The target was a bacterial protein annotated as a predicted phage recombinase of the RecA/RadA family; the sequence used may represent a single domain.

Target sequence: MAQNYIQPGNVIPIVAPAGGYVTEQVVKSGSIVGIALGSAPQDSICEVALEGVWQVAKATGAAWVPGDKLYWDAAALNFTKTATSNTAAGYAFASAATGDTTGQILLRQIA

The site was formed by strands and their adjoining loops, and combined small or aliphatic side chains with polar groups and acidic residues. It was engaged by a largely helical minibinder of 79 residues.

Starting binder sequence: SEVERFEAFLRRNGVSELQVMNVLAMSVSPEEFAARIRRILEKQGVSDEEARRAYSDEELARLRRVMRRRYSHKYGHAF

Computed backbone of the complex, before any changes:
Amino acid sequence: MAQNYIQPGNVIPIVAPAGGYVTEQVVKSGSIVGIALGSAPQDSICEVALEGVWQVAKATGAAWVPGDKLYWDAAALNFTKTATSNTAAGYAFASAATGDTTGQILLRQIA
Amino acid sequence: SEVERFEAFLRRNGVSELQVMNVLAMSVSPEEFAARIRRILEKQGVSDEEARRAYSDEELARLRRVMRRRYSHKYGHAF
């Protein structure tokens, strides 16, 4: 074990903002996009998953194929292939049709 | 019911239940809920004017209250 190791980093603590977090909510903290694993009121710590395959809200207008890069749209509160003004969050895990409103994301922290 | 009609309206316009759950989780006030719903609908091709004609501020505030209860029951935690 490397002596500079602290933790796996697949689940991290994030302090909940005004309004708190609820379980399954998509959480954006800076460039981090994750999924809340539990509810936390404002100023409490919430455990946030940074990995895994999740069923999420999908923007209509573009089909997904496995491997497409996906971004969190904090205005629309869904995932999109459009990079501009959005936060990179992972890759499409499965195909989704142009008109689908949900899809599956392989959650990955990417620059 | 009024809520069921609203949910159907949202689905017809490409707004999924998961997206509505995200809006409920993120909105701390009736005003923010209304603003987010209208912005999302605008991206789907429903103009702000059309959205306001379909649902007023007062209607959206009432719908939010009912939906917070229904979604809290469905997801097992308070919204």
């Amino acid at each position: 074990m490397a002596q500079n190791y602290i933790q796996p980093g697949n689940v991290i603590p994030i302090v909940a903002p005004a309004g708190g977090y609820v379980t399954e909510q998509v959480v954006k903290s800076g460039s981090i996009v994750g999924i809340a694993l539990g509810s936390a009121p404002q100023d409490s710590i919430c455990e946030v998953a940074l990995e895994g395959v999740w069923q999420v809200a999908k923007a209509t207008g573009a089909a997904w194929v496995p491997g497409d890069k996906l971004y969190w749209d904090a205005a629309a509160l869904n995932f999109t292939k459009t990079a501009t003004s959005n936060t990179a969050a992972g890759y499409a895990f499965a195909s989704a049709a142009t008109g689908d409103t949900t899809g599956q994301i392989l959650l990955r922290q990417i620059a | 019911s009024e809520v069921e009609r609203f949910e159907a309206f949202l689905r017809r316009n490409g707004v999924s239940e998961l997206q509505v759950m995200n809006v409920l989780a993120m909105s701390v006030s009736p005003e923010e809920f209304a603003a987010r719903i209208r912005r999302i609908l605008e991206k789907q091709g429903v103009s702000d004017e059309e959205a306001r004609r379909a649902y007023s501020d007062e209607e959206l505030a009432r719908l939010r209250r009912v939906m917070r209860r229904r979604y809290s029951h469905k997801y097992g935690h308070a919204f």

In the starting complex, binder helix 2 lay against target E24, Q25, Q55 to A57 and A76 to N78. Helix 3 met target T60, D73, A76 and L77, while the end of helix 5 and the C-terminal loop reached target V22 to E24. All structures were models, and the effects on binding were computed from them rather than measured. Each mutant was made from, and compared with, the current lead, meaning the best design up to that point. All substitutions were in the binder.

The first mutant, R12→E in helix 1, ranked about level with the starting design. Neither the arginine nor the glutamate made a persistent contact with the target, which probably explains why a full reversal of charge was tolerated. The substitution was not kept.

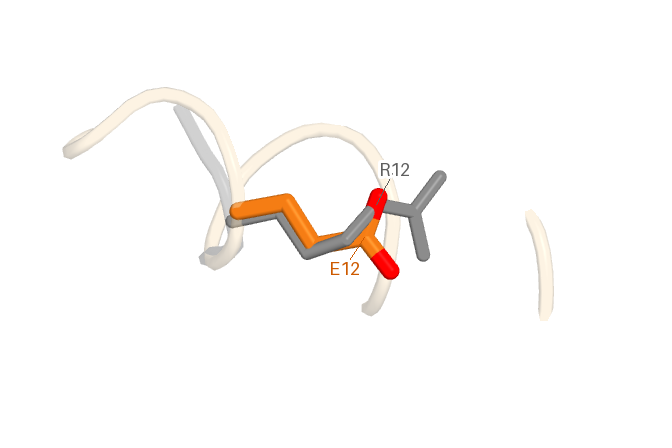
Binder R12→E, with the old side chain in gray and the new one in orange; target residues, blue in these close-ups, were too distant to be drawn here. In every panel, a dashed line is a polar contact in that particular model; a bond that most other predictions lack is treated as absent in the text.

With D48→E in helix 4, computed binding was essentially unchanged. The substitution preserved the negative charge and added a methylene group, but neither side chain engaged the target in a lasting way. The starting design remained the current lead.

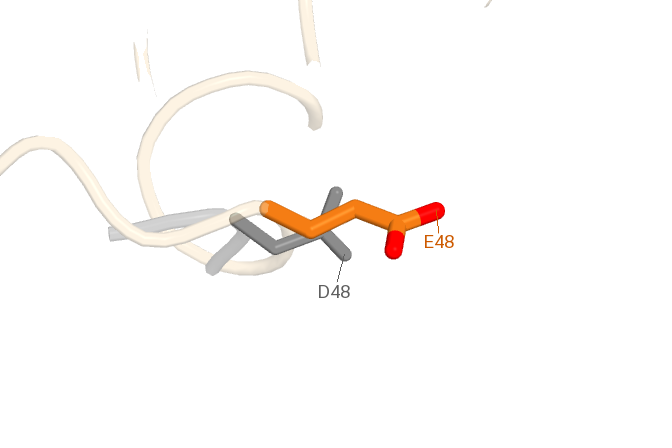
Binder D48→E, with no target residue near enough to be shown.

L18→K, in helix 2, was expected to hurt binding severely. The leucine had rested against the target strand formed by Q55, V56 and A57, whereas the lysine mutant could not be placed on the target with confidence. A likely reason was that this patch favored a branched nonpolar side chain and could not compensate for partly burying a charge. Leucine was retained.

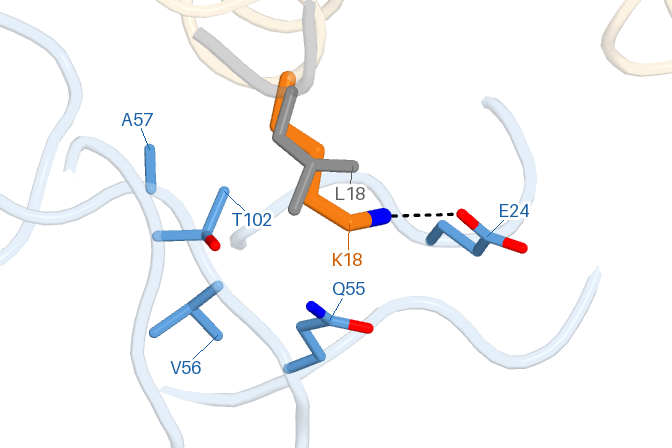
Binder L18→K, shown with target E24, Q55, V56, A57 and T102.

At the C-terminus, F79→Y made no appreciable difference to the ranking. Tyrosine lay against target V22 as phenylalanine had, suggesting that either aromatic ring could cover the valine. Elsewhere, binder M21 lost its contact with target E24 and binder H77 its contact with target V22, at no evident net cost. The mutant was not carried forward.

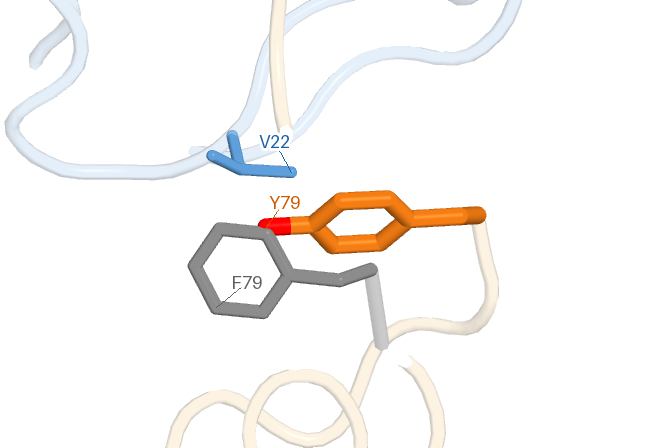
Binder F79→Y beside target V22.

Computed binding went down with R36→K in helix 3. Arginine had packed against target L77, but lysine only grazed it, and a new contact between binder K43 and target A76 did not make up the difference. Since both residues are positively charged, the result pointed to the longer reach and flat guanidinium group of arginine as the useful features. R36 was retained.

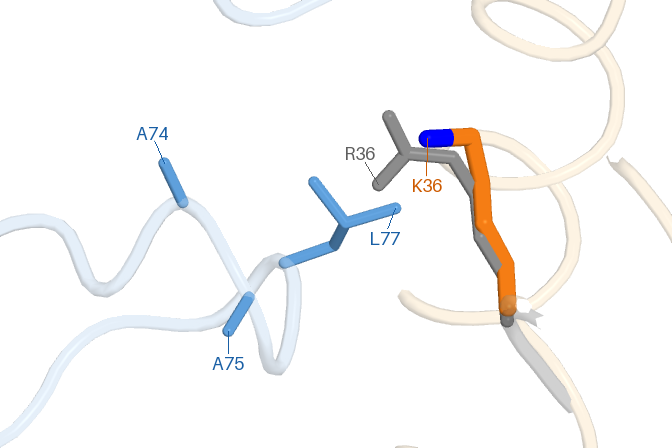
Binder R36→K, shown with target A74, A75 and L77.

The helix 2 mutant N22→R ranked far lower than the current lead and was discarded. Asparagine had both hydrogen-bonded to the backbone of target L77 and packed against that residue; with arginine, no reliable binding arrangement emerged. A backbone hydrogen bond demands a particular distance and angle, which the short amide apparently met and the much longer, charged side chain probably could not.

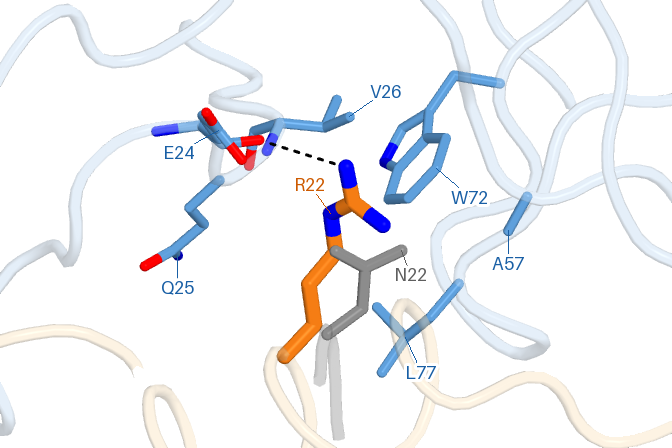
Binder N22→R among target E24, Q25, V26, A57, W72 and L77.

One helical turn away, Q19→R sent computed binding sharply down. Glutamine had formed a hydrogen bond to the backbone of target A76 and lain against target N78. The position of the mutant on the target was uncertain, so its contacts could not be assigned. Although arginine can also donate hydrogen bonds, its size and geometry may have been unsuited to this spot. The current lead was unchanged.

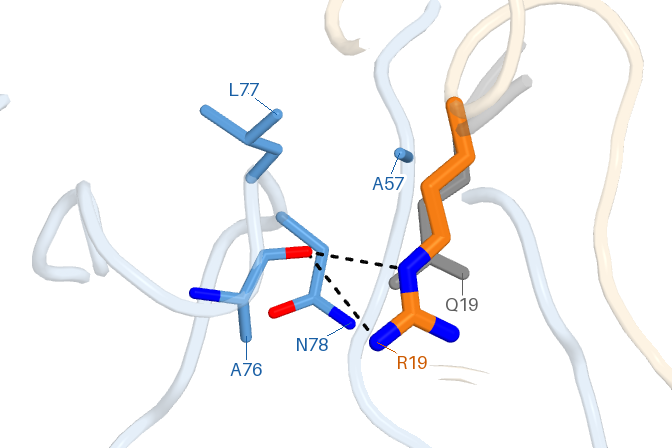
Binder Q19→R, shown with target A57, A76, L77 and N78.

R39→Y, in helix 3, was expected to help binding. The arginine had made only marginal contact with target A75, whereas the tyrosine settled against both A75 and A76. These alanines present a small nonpolar surface with no charge for an arginine to pair with, and a flat aromatic ring plausibly covered it better. This mutant became the current lead, and Y39 was carried forward.

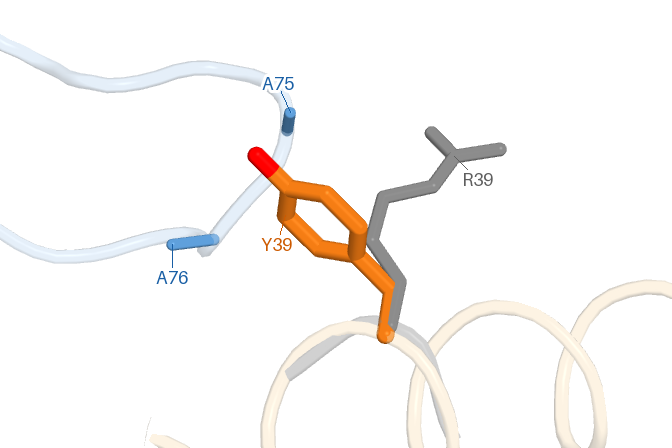
Binder R39→Y beside target A75 and A76.

In the C-terminal loop, A78→E left computed binding about where it had been. Alanine and glutamate each just brushed target V22, so the added charge seemed neither to find a partner nor to disturb the interface. The substitution was not adopted.

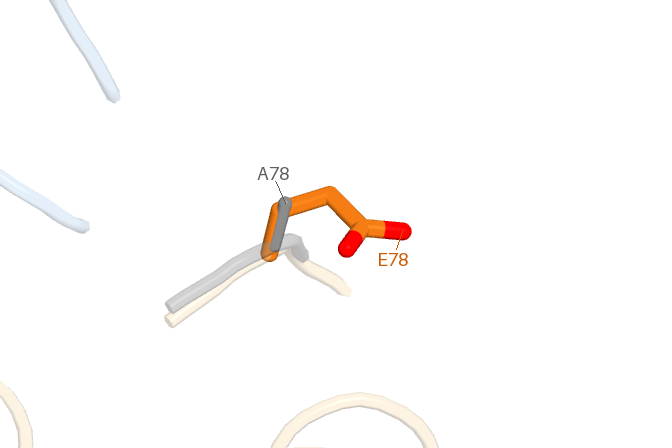
Binder A78→E, with no target residue close enough to be drawn.

The mutant carrying M26→L in helix 2 ranked lower than the current lead. Both side chains packed against target L77, so the contacts alone did not explain the decline. The flexible, unbranched methionine may have fitted that surface more closely than the branched leucine. Methionine was kept.

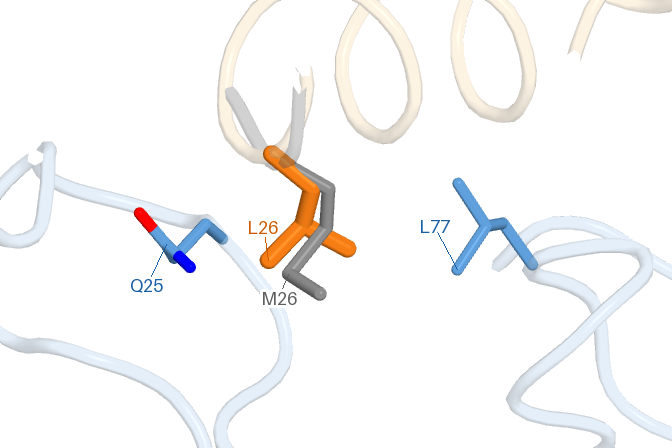
Binder M26→L, shown with target Q25 and L77.

Computed binding went up with H77→K in the C-terminal loop. Histidine had lain against target V22 and T23 and hydrogen-bonded to the T23 backbone. Lysine gave up that bond but preserved the packing, extended it to target E24 and formed a salt bridge with that glutamate. Its long aliphatic stem and terminal positive charge appeared well matched to a surface running from a valine to a carboxylate.

The rest of the interface also adjusted. Binder A25 gained contact with target V22 and binder R36 a hydrogen bond to the backbone of target A75, while binder M21 and Y75 ceased to pack against target E24. The salt bridge therefore may not have been the only source of the gain. This mutant, carrying R39→Y/H77→K, became the current lead.

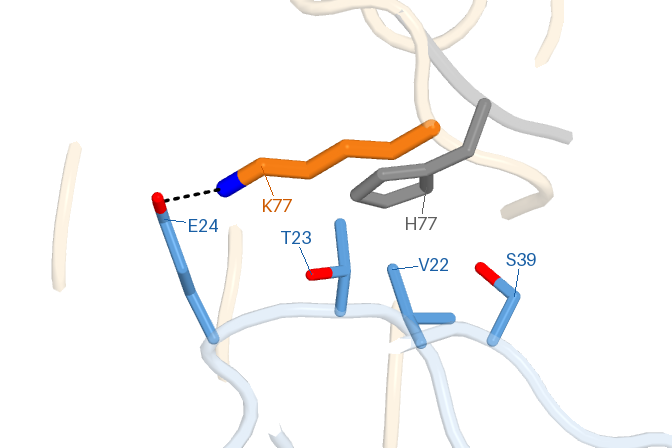
Binder H77→K, shown with target V22, T23, E24 and S39.

M26→L was then made in this new background, where it was expected to hurt binding greatly. Leucine again preserved the contact with target L77, but the hydrogen bond from binder R36 to the backbone of target A75 was lost. Because binder residues 26 and 36 both leaned on target L77, a change of shape at one may have displaced the other, which could account for the larger penalty this time. M26 was again retained.

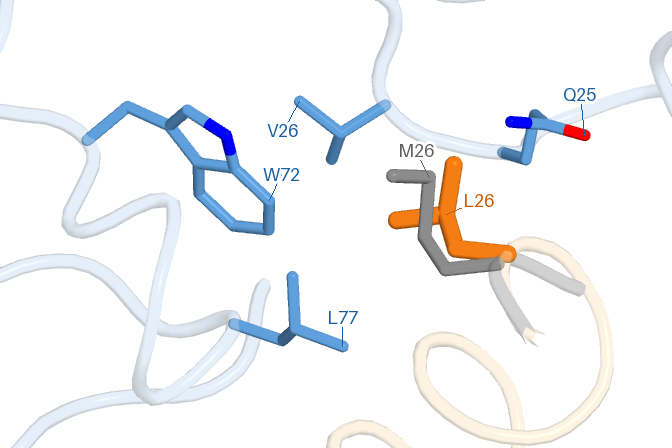
Binder M26→L among target Q25, V26, W72 and L77.

With Q19→M in helix 2, the design ranked far lower and was set aside. The modelled complex was no longer well defined, whereas glutamine had held the backbone of target A76 and rested on target N78. Methionine is similar in length to glutamine but lacks its amide, suggesting that filling the space was insufficient without the hydrogen bond.

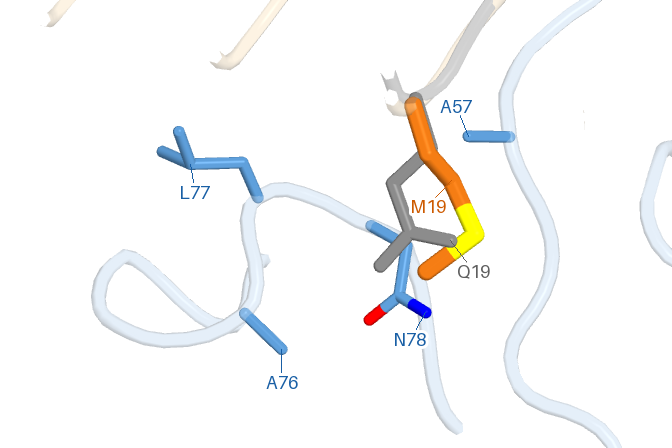
Binder Q19→M, overlaid on the pose of the earlier design, with target A57, A76, L77 and N78.

At the same position, Q19→W drove computed binding steeply down. No dependable arrangement replaced the contacts of glutamine with target A76 and N78, and the rigid indole was perhaps too bulky to reproduce them. With charged, aliphatic and aromatic replacements all strongly disfavored, the simplest inference was that this position depended on a precisely placed amide. Q19 stayed in the current lead.

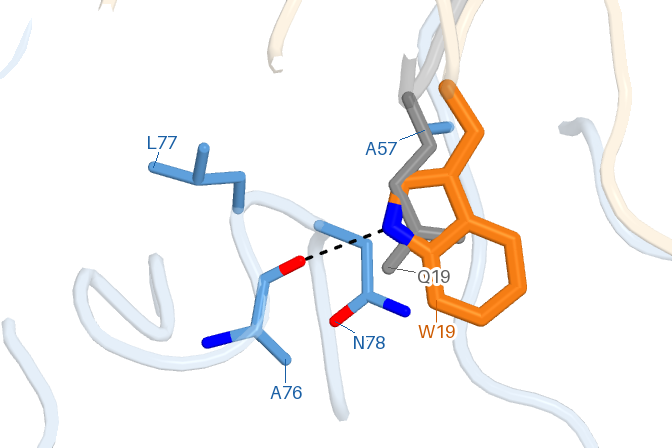
Binder Q19→W, shown with target A57, A76, L77 and N78.

S16→H, in the loop preceding helix 2, was expected to hurt binding and was not kept. Serine had packed against target T101 in the current lead, and histidine reached both T101 and T102. Binder K77 gained a hydrogen bond to the backbone of target T23 but lost its packing against target E24, and binder A25 lost contact with target V22. The larger residue may have shifted the binder, adding local contact at the expense of the fit elsewhere.

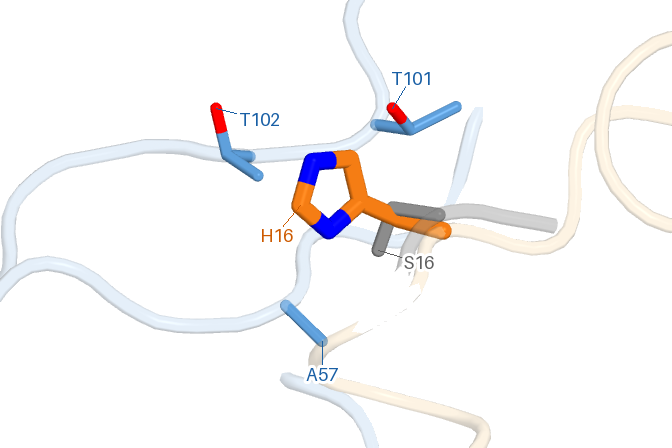
Binder S16→H beside target A57, T101 and T102.

The helix 3 mutant I40→V ranked lower than the current lead. Valine still touched target A76, as isoleucine had, and binder K77 gained a hydrogen bond to the backbone of target T23, so the contacts gave no clear reason for the drop. Being shorter by one carbon, valine may have packed less snugly against the alanine. Isoleucine was retained.

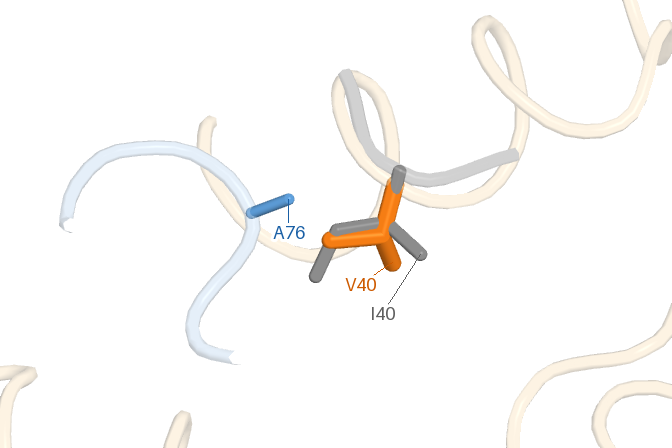
Binder I40→V beside target A76.

For A25→L in helix 2, computed binding went down by a large margin. Leucine contacted target V22 and Q25 just as alanine had, but binder K77 lost its packing against target T23 and E24, and binder F79 came away from target V22. The added bulk probably crowded the region where helix 2 and the C-terminal loop converged on the target. The substitution was rejected.

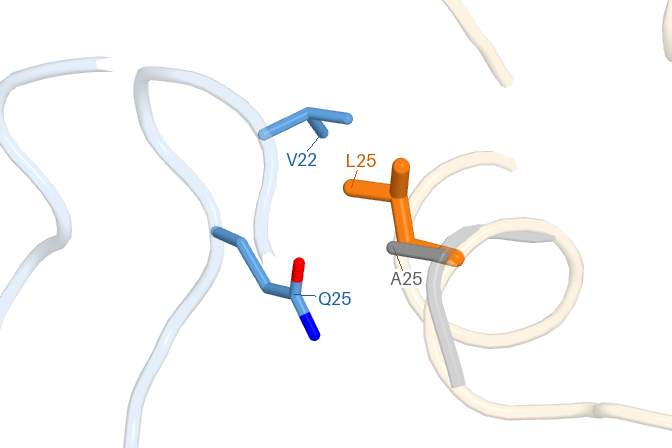
Binder A25→L, shown with target V22 and Q25.

The best design overall was R39→Y/H77→K. It ranked far higher than the starting binder, and its interface was predicted with confidence.

Final binder sequence: SEVERFEAFLRRNGVSELQVMNVLAMSVSPEEFAARIRYILEKQGVSDEEARRAYSDEELARLRRVMRRRYSHKYGKAF

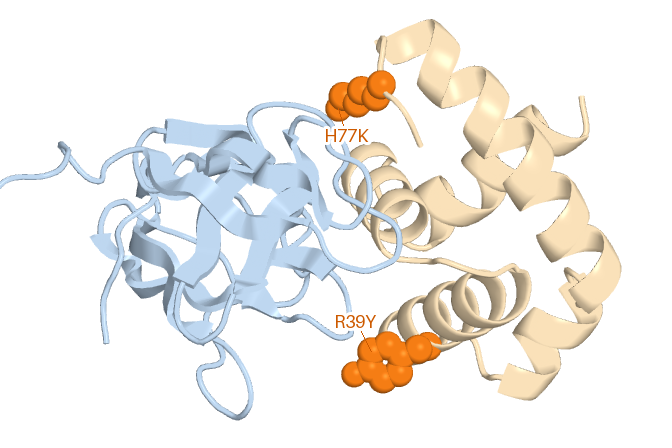
The final complex, with the target in pale blue, the binder in pale orange and the side chains introduced by R39→Y/H77→K as orange spheres.

Taken together, the predictions favored a binder that gripped the target segment from D73 to N78 through backbone hydrogen bonds and close nonpolar packing. On binder helix 2, this meant the neutral amides Q19 and N22 against the backbone of target A76 and L77, a flexible methionine at 26 against target L77, and a hydrophobic leucine at 18 on target V56 and A57. On helix 3, the preferred residues were arginine at 36, which in the final model lay on target L77 and bonded to the backbone of target A74 and A75, an aromatic tyrosine at 39 over target A75 and A76, and isoleucine at 40 on target A76. Binder V23, K43 and Q44 also engaged target L77, D73 and T60, respectively, but were not varied.

Around target V22 to Q25, the predictions favored lysine at binder position 77 to pair with target E24 and a small alanine at binder position 25, while either phenylalanine or tyrosine served at 79. They argued against replacing the amides at binder positions 19 and 22, placing lysine at 18, or adding bulk at 16 and 25. Even conservative exchanges at binder positions 26, 36 and 40 lowered computed binding, whereas those tested at the peripheral positions 12, 48 and 78 had little effect.